The target was type-4 uracil-DNA glycosylase from Pseudomonadota.

Target sequence: MSKKLINQKTNFDSEFLNSTGSDFIFDENPINRLKNTSNDLKKDLNIQKIDKVKELMDLKEQINSISDCNLKNNSKKMVLGDGNINSPIMIIGEAPGVEEDNSGLTFMGEVGDLLKKMLIAINIEKQNIYTTYAVNFRPPEDRKPNSTEIKRYSQFVQKHISIINPKIIILMGSTAMESLTGLNSKISIERGKWKEVIVKNTNYNVIITFNPSYLLRAPENKKYSWDDLKKIKQRIFELKLSI

Starting binder sequence: EEDDEDDEDDEEEEEELIEYEEELEEMLEAFLENPEDFSKDDINFLLFMMSASGSYEEFEKAVKKQ

Predicted starting complex, target first:
Amino acid sequence: MSKKLINQKTNFDSEFLNSTGSDFIFDENPINRLKNTSNDLKKDLNIQKIDKVKELMDLKEQINSISDCNLKNNSKKMVLGDGNINSPIMIIGEAPGVEEDNSGLTFMGEVGDLLKKMLIAINIEKQNIYTTYAVNFRPPEDRKPNSTEIKRYSQFVQKHISIINPKIIILMGSTAMESLTGLNSKISIERGKWKEVIVKNTNYNVIITFNPSYLLRAPENKKYSWDDLKKIKQRIFELKLSI
Amino acid sequence: EEDDEDDEDDEEEEEELIEYEEELEEMLEAFLENPEDFSKDDINFLLFMMSASGSYEEFEKAVKKQ
Repeated sequence: MSKKLINQKTNFDSEFLNSTGSDFIFDENPINRLKNTSNDLKKDLNIQKIDKVKELMDLKEQINSISDCNLKNNSKKMVLGDGNINSPIMIIGEAPGVEEDNSGLTFMGEVGDLLKKMLIAINIEKQNIYTTYAVNFRPPEDRKPNSTEIKRYSQFVQKHISIINPKIIILMGSTAMESLTGLNSKISIERGKWKEVIVKNTNYNVIITFNPSYLLRAPENKKYSWDDLKKIKQRIFELKLSI
Repeated sequence: EEDDEDDEDDEEEEEELIEYEEELEEMLEAFLENPEDFSKDDINFLLFMMSASGSYEEFEKAVKKQ
């Protein structure tokens, strides 16, 4: 057996756990949490988290196995997702930018700061939700992903949704909208409306809103995003979600 | 065509930016005159609207004086 194969397996598992464990609510070492009091309840919760982590590792491997992908070849790191994998709320943005490519985390820098302020405005802390992208690699020069790229990654988005299994999905931007809904219409027409989308035989509550990166460039449109945020807050209340 | 999320022409976009700036100035002025009339949701709205603008630090300081 080659040392390279053994090192690859060990490094892969360590890199995946760092990507999900350090970025998610659970500790870097889930076993330490199993040593706490209330062992039966925490044991059930830890089993659920381990199952999702295993499925996310499989998804990460599937995305990394894409051949002939200019996005993958031009990026430093895949960005899978960030936050609470058991959250009832999942945000899907467009694609990693330069700061996300460097860190492996979602919604960093000025864009991430705006997202945090949007969420705080409706009493949500970013670490209590799950965030990801429609495309998991930074496009060259931060261009928008094209429809071929979106279609290629849409299967992974659907698997991602089925793994996280949220109650509410927030699509931020036209790329995320196209990925999950197939709509190519202008986002100003589609935003702010609750839709039902079926993914792997499960029905999901979906709302479309502007990408925070767009709002940085066109701040006059923040008033429309505020209307969308109020609708999200109302739906959280109606569904009695604990965040 | 760099921004597919924009669905208005340049004339409409300019008018909305002017309206946005005027609305922010009116809200800030109203807050400074009667800060007690503003709920937590109103303040969170203003913090969101002012974010990434040159006025954010001035507004945040005014909120903290409450």

All structures and binding outcomes described here were predicted computationally, not measured.

## Variant 1

The binder substitution N44→E, in helix 2, lowered predicted affinity. N44 had rested against target A121, whereas the variant could not be placed reliably on the target. A charged side chain may have been poorly suited to this nonpolar spot. The starting design remained the current lead.

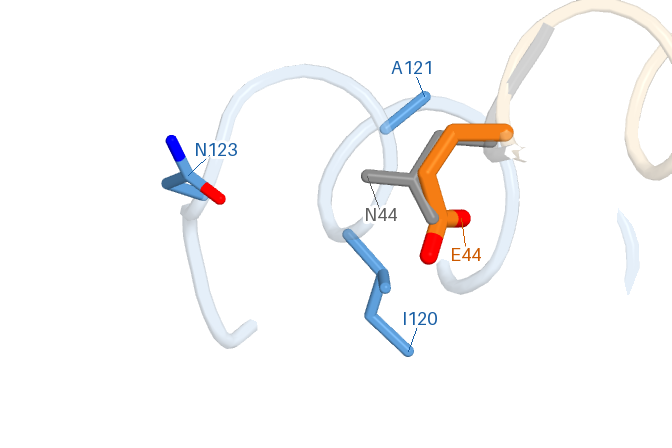
N44→E beside target I120, A121 and N123, with the old side chain in gray, the new one in orange and target residues in blue. In every panel, a dashed line is a polar contact in that particular model; the text follows the consensus of the predictions, so the two can differ.

## Variant 2

Predicted affinity was higher with the loop substitution F38→Y, and this variant became the current lead. Neither ring touched the target consistently, and binder N44 lost its packing against target A121, so the contacts did not explain the gain.

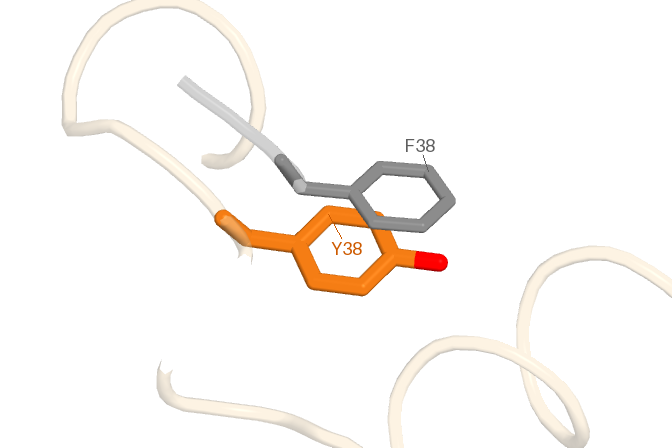
F38→Y, with no target residue near enough to be shown.

## Variant 3

Combining S51→L in a loop with Y56→D in helix 3 gave much lower predicted affinity, and neither was kept. Both original residues had packed against target K117, and S51 had also formed hydrogen bonds with target K222. No reliable binding mode emerged for the variant. Crowding by leucine or the loss of the serine hydroxyl or tyrosine ring could have contributed, but the effects were not separated.

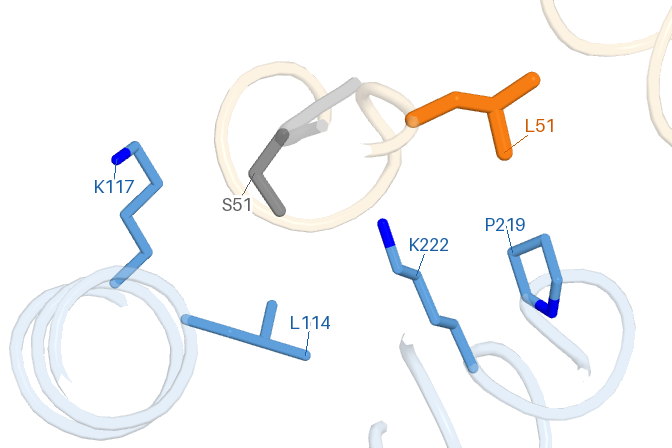
S51→L superimposed on the earlier pose, with target L114, K117, P219 and K222.

## Variant 4

F48→N, in helix 2, sharply lowered predicted affinity and was discarded. The phenyl ring had nestled among target L114, M118, K222, W226 and L229, and without it the binder's position became uncertain. A small polar amide presumably could not fill this largely hydrophobic pocket.

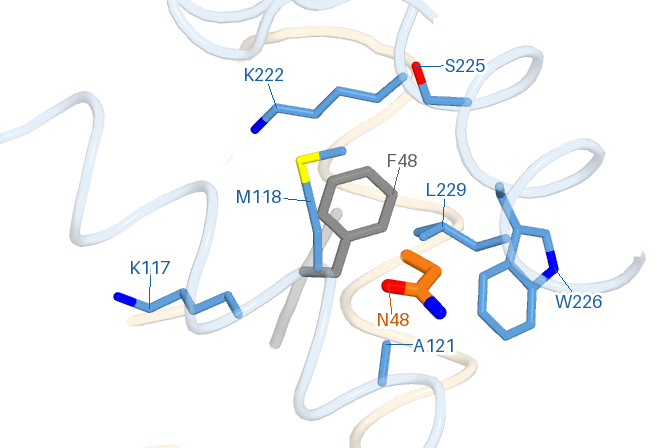
F48→N overlaid on the earlier pose, among target residues including M118, K222, W226 and L229.

## Variant 5

With E16→A in helix 1, predicted affinity was essentially unchanged, and the current lead stood. E16 had lain against the like-charged target E220, which alanine only grazed. Relief of repulsion may have been offset by lost packing.

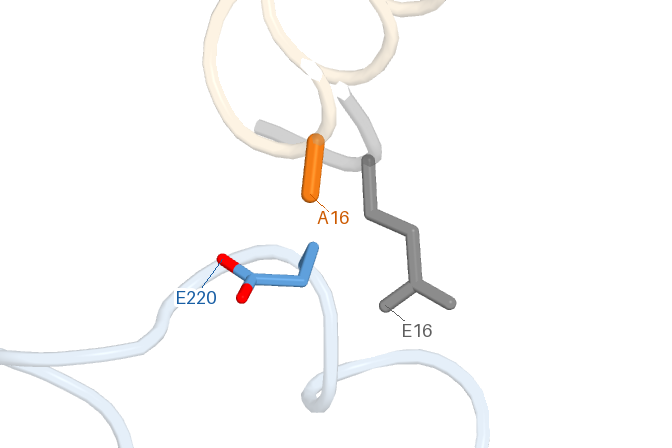
E16→A next to target E220.

## Variant 6

Y56→Q, in helix 3, raised predicted affinity and was carried forward. Tyrosine had packed against target K117; glutamine scarcely reached it, and binder E60 formed a salt bridge with the lysine instead. In this background, the new charge pair may have outweighed two losses: binder E16's packing against target E220 and a hydrogen bond from binder S51 to target K222.

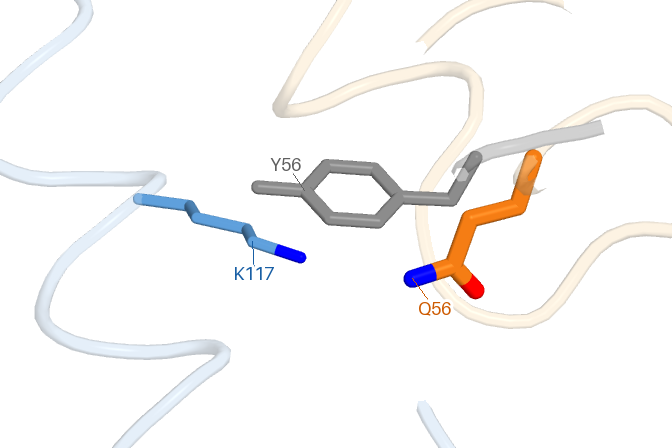
Y56→Q beside target K117.

## Variant 7

A variant carrying D4→K in the N-terminal loop and F45→L in helix 2 had lower predicted affinity and was set aside. Lysine turned a salt bridge with target R217 into a close approach of two positive charges. Leucine still met target W226, though with a smaller side chain, and binder S51 regained its hydrogen bond to target K222. The charge reversal was a plausible cause, but was not tested alone.

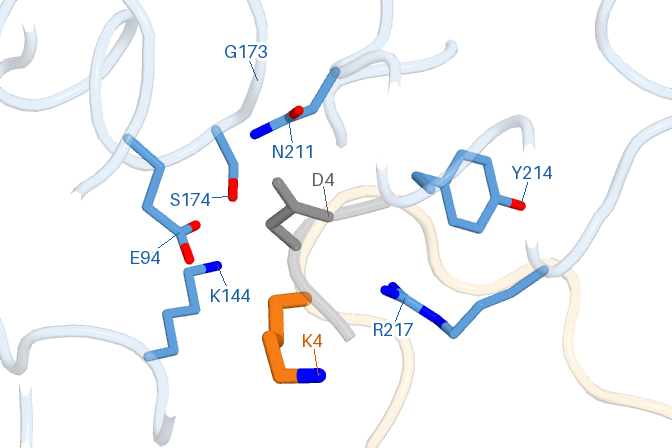
D4→K amid target residues including E94, S174, Y214 and R217.

## Variant 8

Predicted affinity was far lower after Y20→P in helix 1, so the current lead was retained. The tyrosine had lain against target P219 and E220, and the variant had no dependable bound arrangement. Proline removed the aromatic surface and, lacking a backbone amide hydrogen, probably disturbed the helix too.

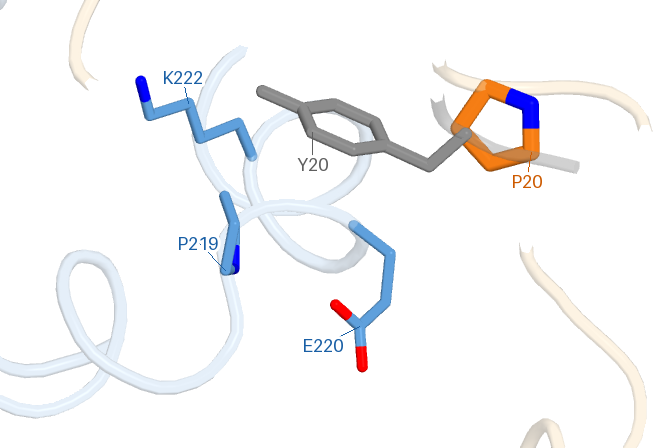
Y20→P with target P219, E220 and K222.

## Variant 9

E5→Y, in the N-terminal loop, gave higher predicted affinity and entered the current lead. E5 had packed against target Y214, whereas tyrosine made no persistent contact. The binder shifted, bringing its L17 against target E220. Any benefit therefore appeared indirect, since the new ring's own contacts did not account for it.

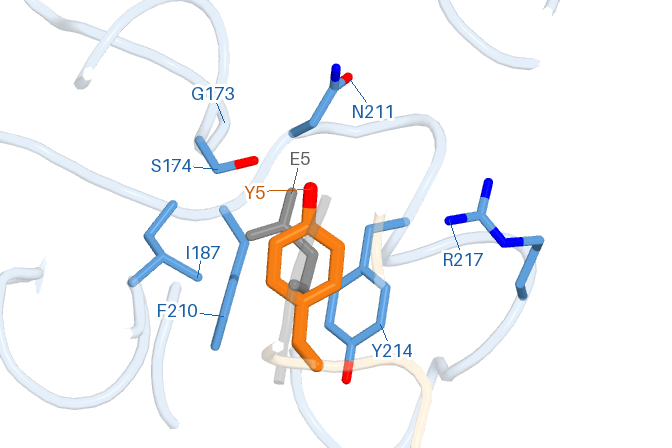
E5→Y near target residues including I187, F210, Y214 and R217.

## Variant 10

Two helix 1 substitutions, E13→Q and Y20→F, together raised predicted affinity and were both kept. Glutamine removed a negative charge near target E220 and only brushed that residue. Phenylalanine preserved the ring's contacts with target P219 and E220 and added K222. As the pose changed, binder S51 settled against target K117. Reduced repulsion and better ring packing may each have helped, although neither was isolated.

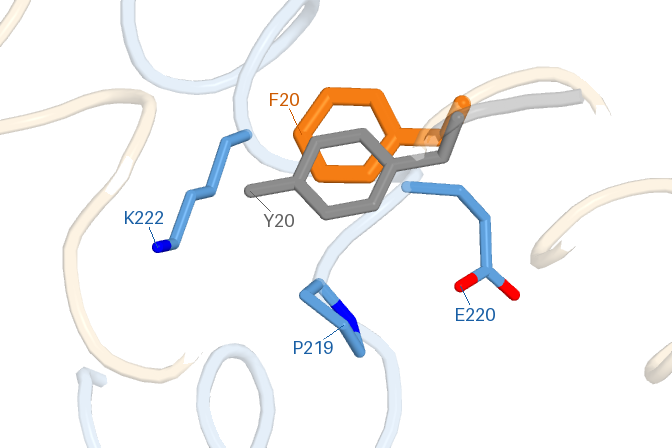
Y20→F with target P219, E220 and K222, the previous binder superimposed on the new pose.

## Variant 11

F20→L, in helix 1, left predicted affinity much lower than that of the current lead and was not adopted. Of the three target residues met by the ring, P219, E220 and K222, leucine retained only P219. The binder moved, and its M49 lost a backbone hydrogen bond to target K222 while its E16 came against target E220. Because leucine is hydrophobic and favors helices, the result suggested that this site needed the broad face of an aromatic ring.

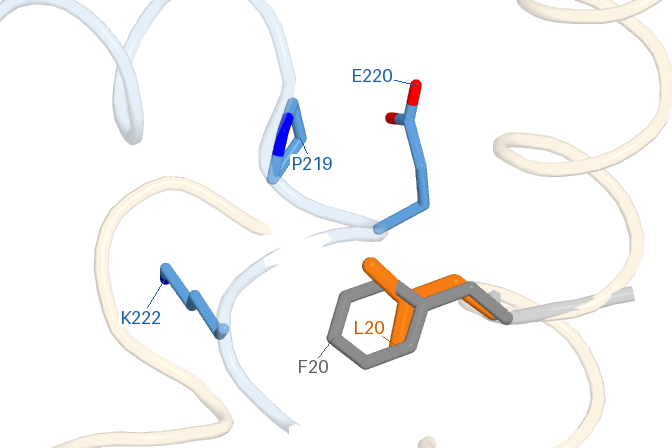
F20→L facing target P219, E220 and K222.

## Variant 12

Higher predicted affinity followed the combination of E23→L in helix 1 with D42→E and L47→N in helix 2, and all three joined the current lead. Neither E23 nor D42 had engaged the target steadily. In the shifted pose, L23 packed against target K9 and T10, while E42 formed a salt bridge with target K3 and lay against target F12. Position 47 only skimmed target K117, before and after.

Elsewhere, binder D4 and E16 gained packing against target Y214 and E220, respectively, and binder M49 lost its packing against target K222. A nonpolar side chain and a longer acidic one probably helped by engaging the target's N-terminal region, but no single substitution could be credited.

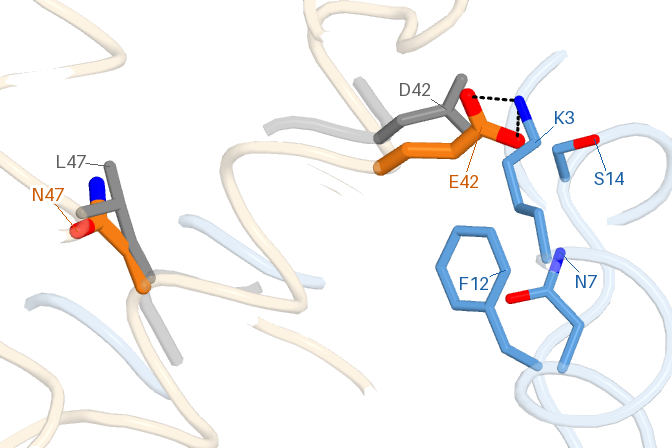
D42→E and L47→N with target K3, N7, F12 and S14, the previous binder overlaid on the new pose.

## Variant 13

The loop substitution D4→E made little difference to predicted affinity and was not kept. Both acids hydrogen-bonded to target S174, packed against target Y214 and sat near the like-charged target E94. Glutamate also reached target G173 and I187, and binder D7 gained a salt bridge with target K186. The contacts did not reveal why these additions brought no benefit.

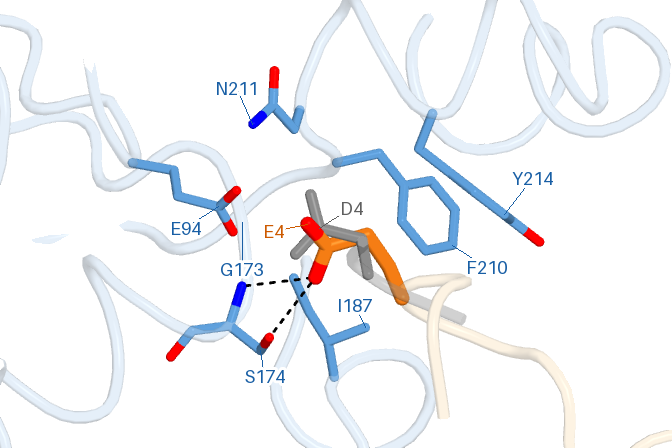
D4→E among target residues including E94, G173, S174, I187 and Y214.

## Variant 14

Predicted affinity stayed about level with D6→T in the N-terminal loop, leaving the current lead in place. Aspartate had made only glancing contact with target K186, S188 and Y214, and threonine made none that lasted. Binder D4 also stopped packing against target Y214, which suggested that these contacts contributed little.

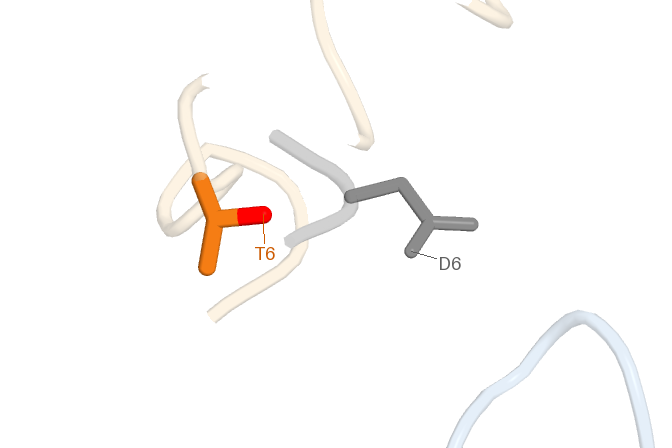
D6→T, with the previous binder aligned to the new pose and no target residue close enough to appear.

## Variant 15

Pairing D4→E in the loop with the reversion Q56→Y in helix 3 produced no appreciable change in predicted affinity, and neither was carried forward. Position 4 exchanged its contacts with target S174 and Y214, and its proximity to target E94, for packing against target I187 and F210. Y56 hydrogen-bonded to target K117, while binder E60 lost its salt bridge to that lysine. Since D4→E alone had been neutral, the two ways of engaging K117 seemed comparable in this background.

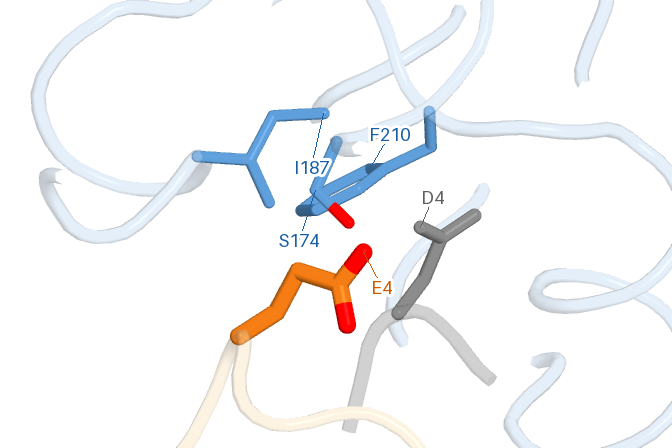
D4→E with target S174, I187 and F210, the previous binder superimposed on the new pose.

## Final design and target preferences

Variant 12 was the best design overall, with a confidently modelled interface and much higher predicted affinity than the starting binder. It carried E5→Y, E13→Q, Y20→F, E23→L, F38→Y, D42→E, L47→N and Y56→Q.

Final binder sequence: EEDDYDDEDDEEQEEELIEFEELLEEMLEAFLENPEDYSKDEINFLNFMMSASGSQEEFEKAVKKQ

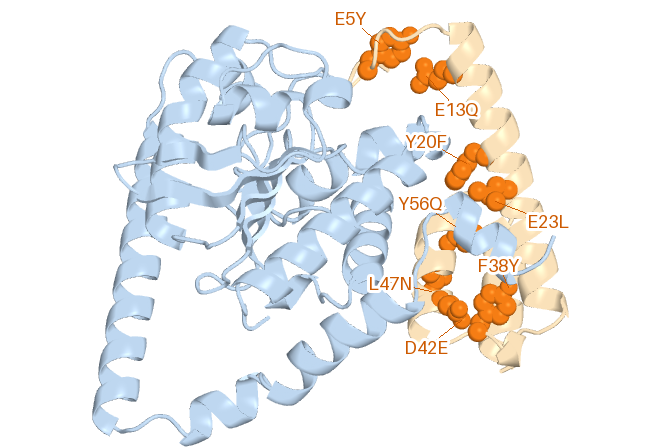
The final complex, with the target in pale blue, the binder in pale orange and side chains that differ from the start as orange spheres.

The predictions most clearly favored two aromatic anchors on the binder: F48 in the pocket lined by target L114, M118, W226 and L229, and F20 against target P219, E220 and K222. Around these, they favored keeping the small polar S51 near target K222 and giving target K117 a polar partner, such as binder E60. Evidence from combined substitutions also supported a neutral residue at binder position 13, a nonpolar one at 23 against target K9 and T10, glutamate at 42 reaching target K3, and retention of an acid at 4 and phenylalanine at 45. Tyrosines at binder positions 5 and 38 were favored for less evident reasons.

The changes to avoid, according to the predictions, were a small polar residue at binder position 48, proline or leucine at 20, glutamate at 44, and the pairs S51→L with Y56→D and D4→K with F45→L.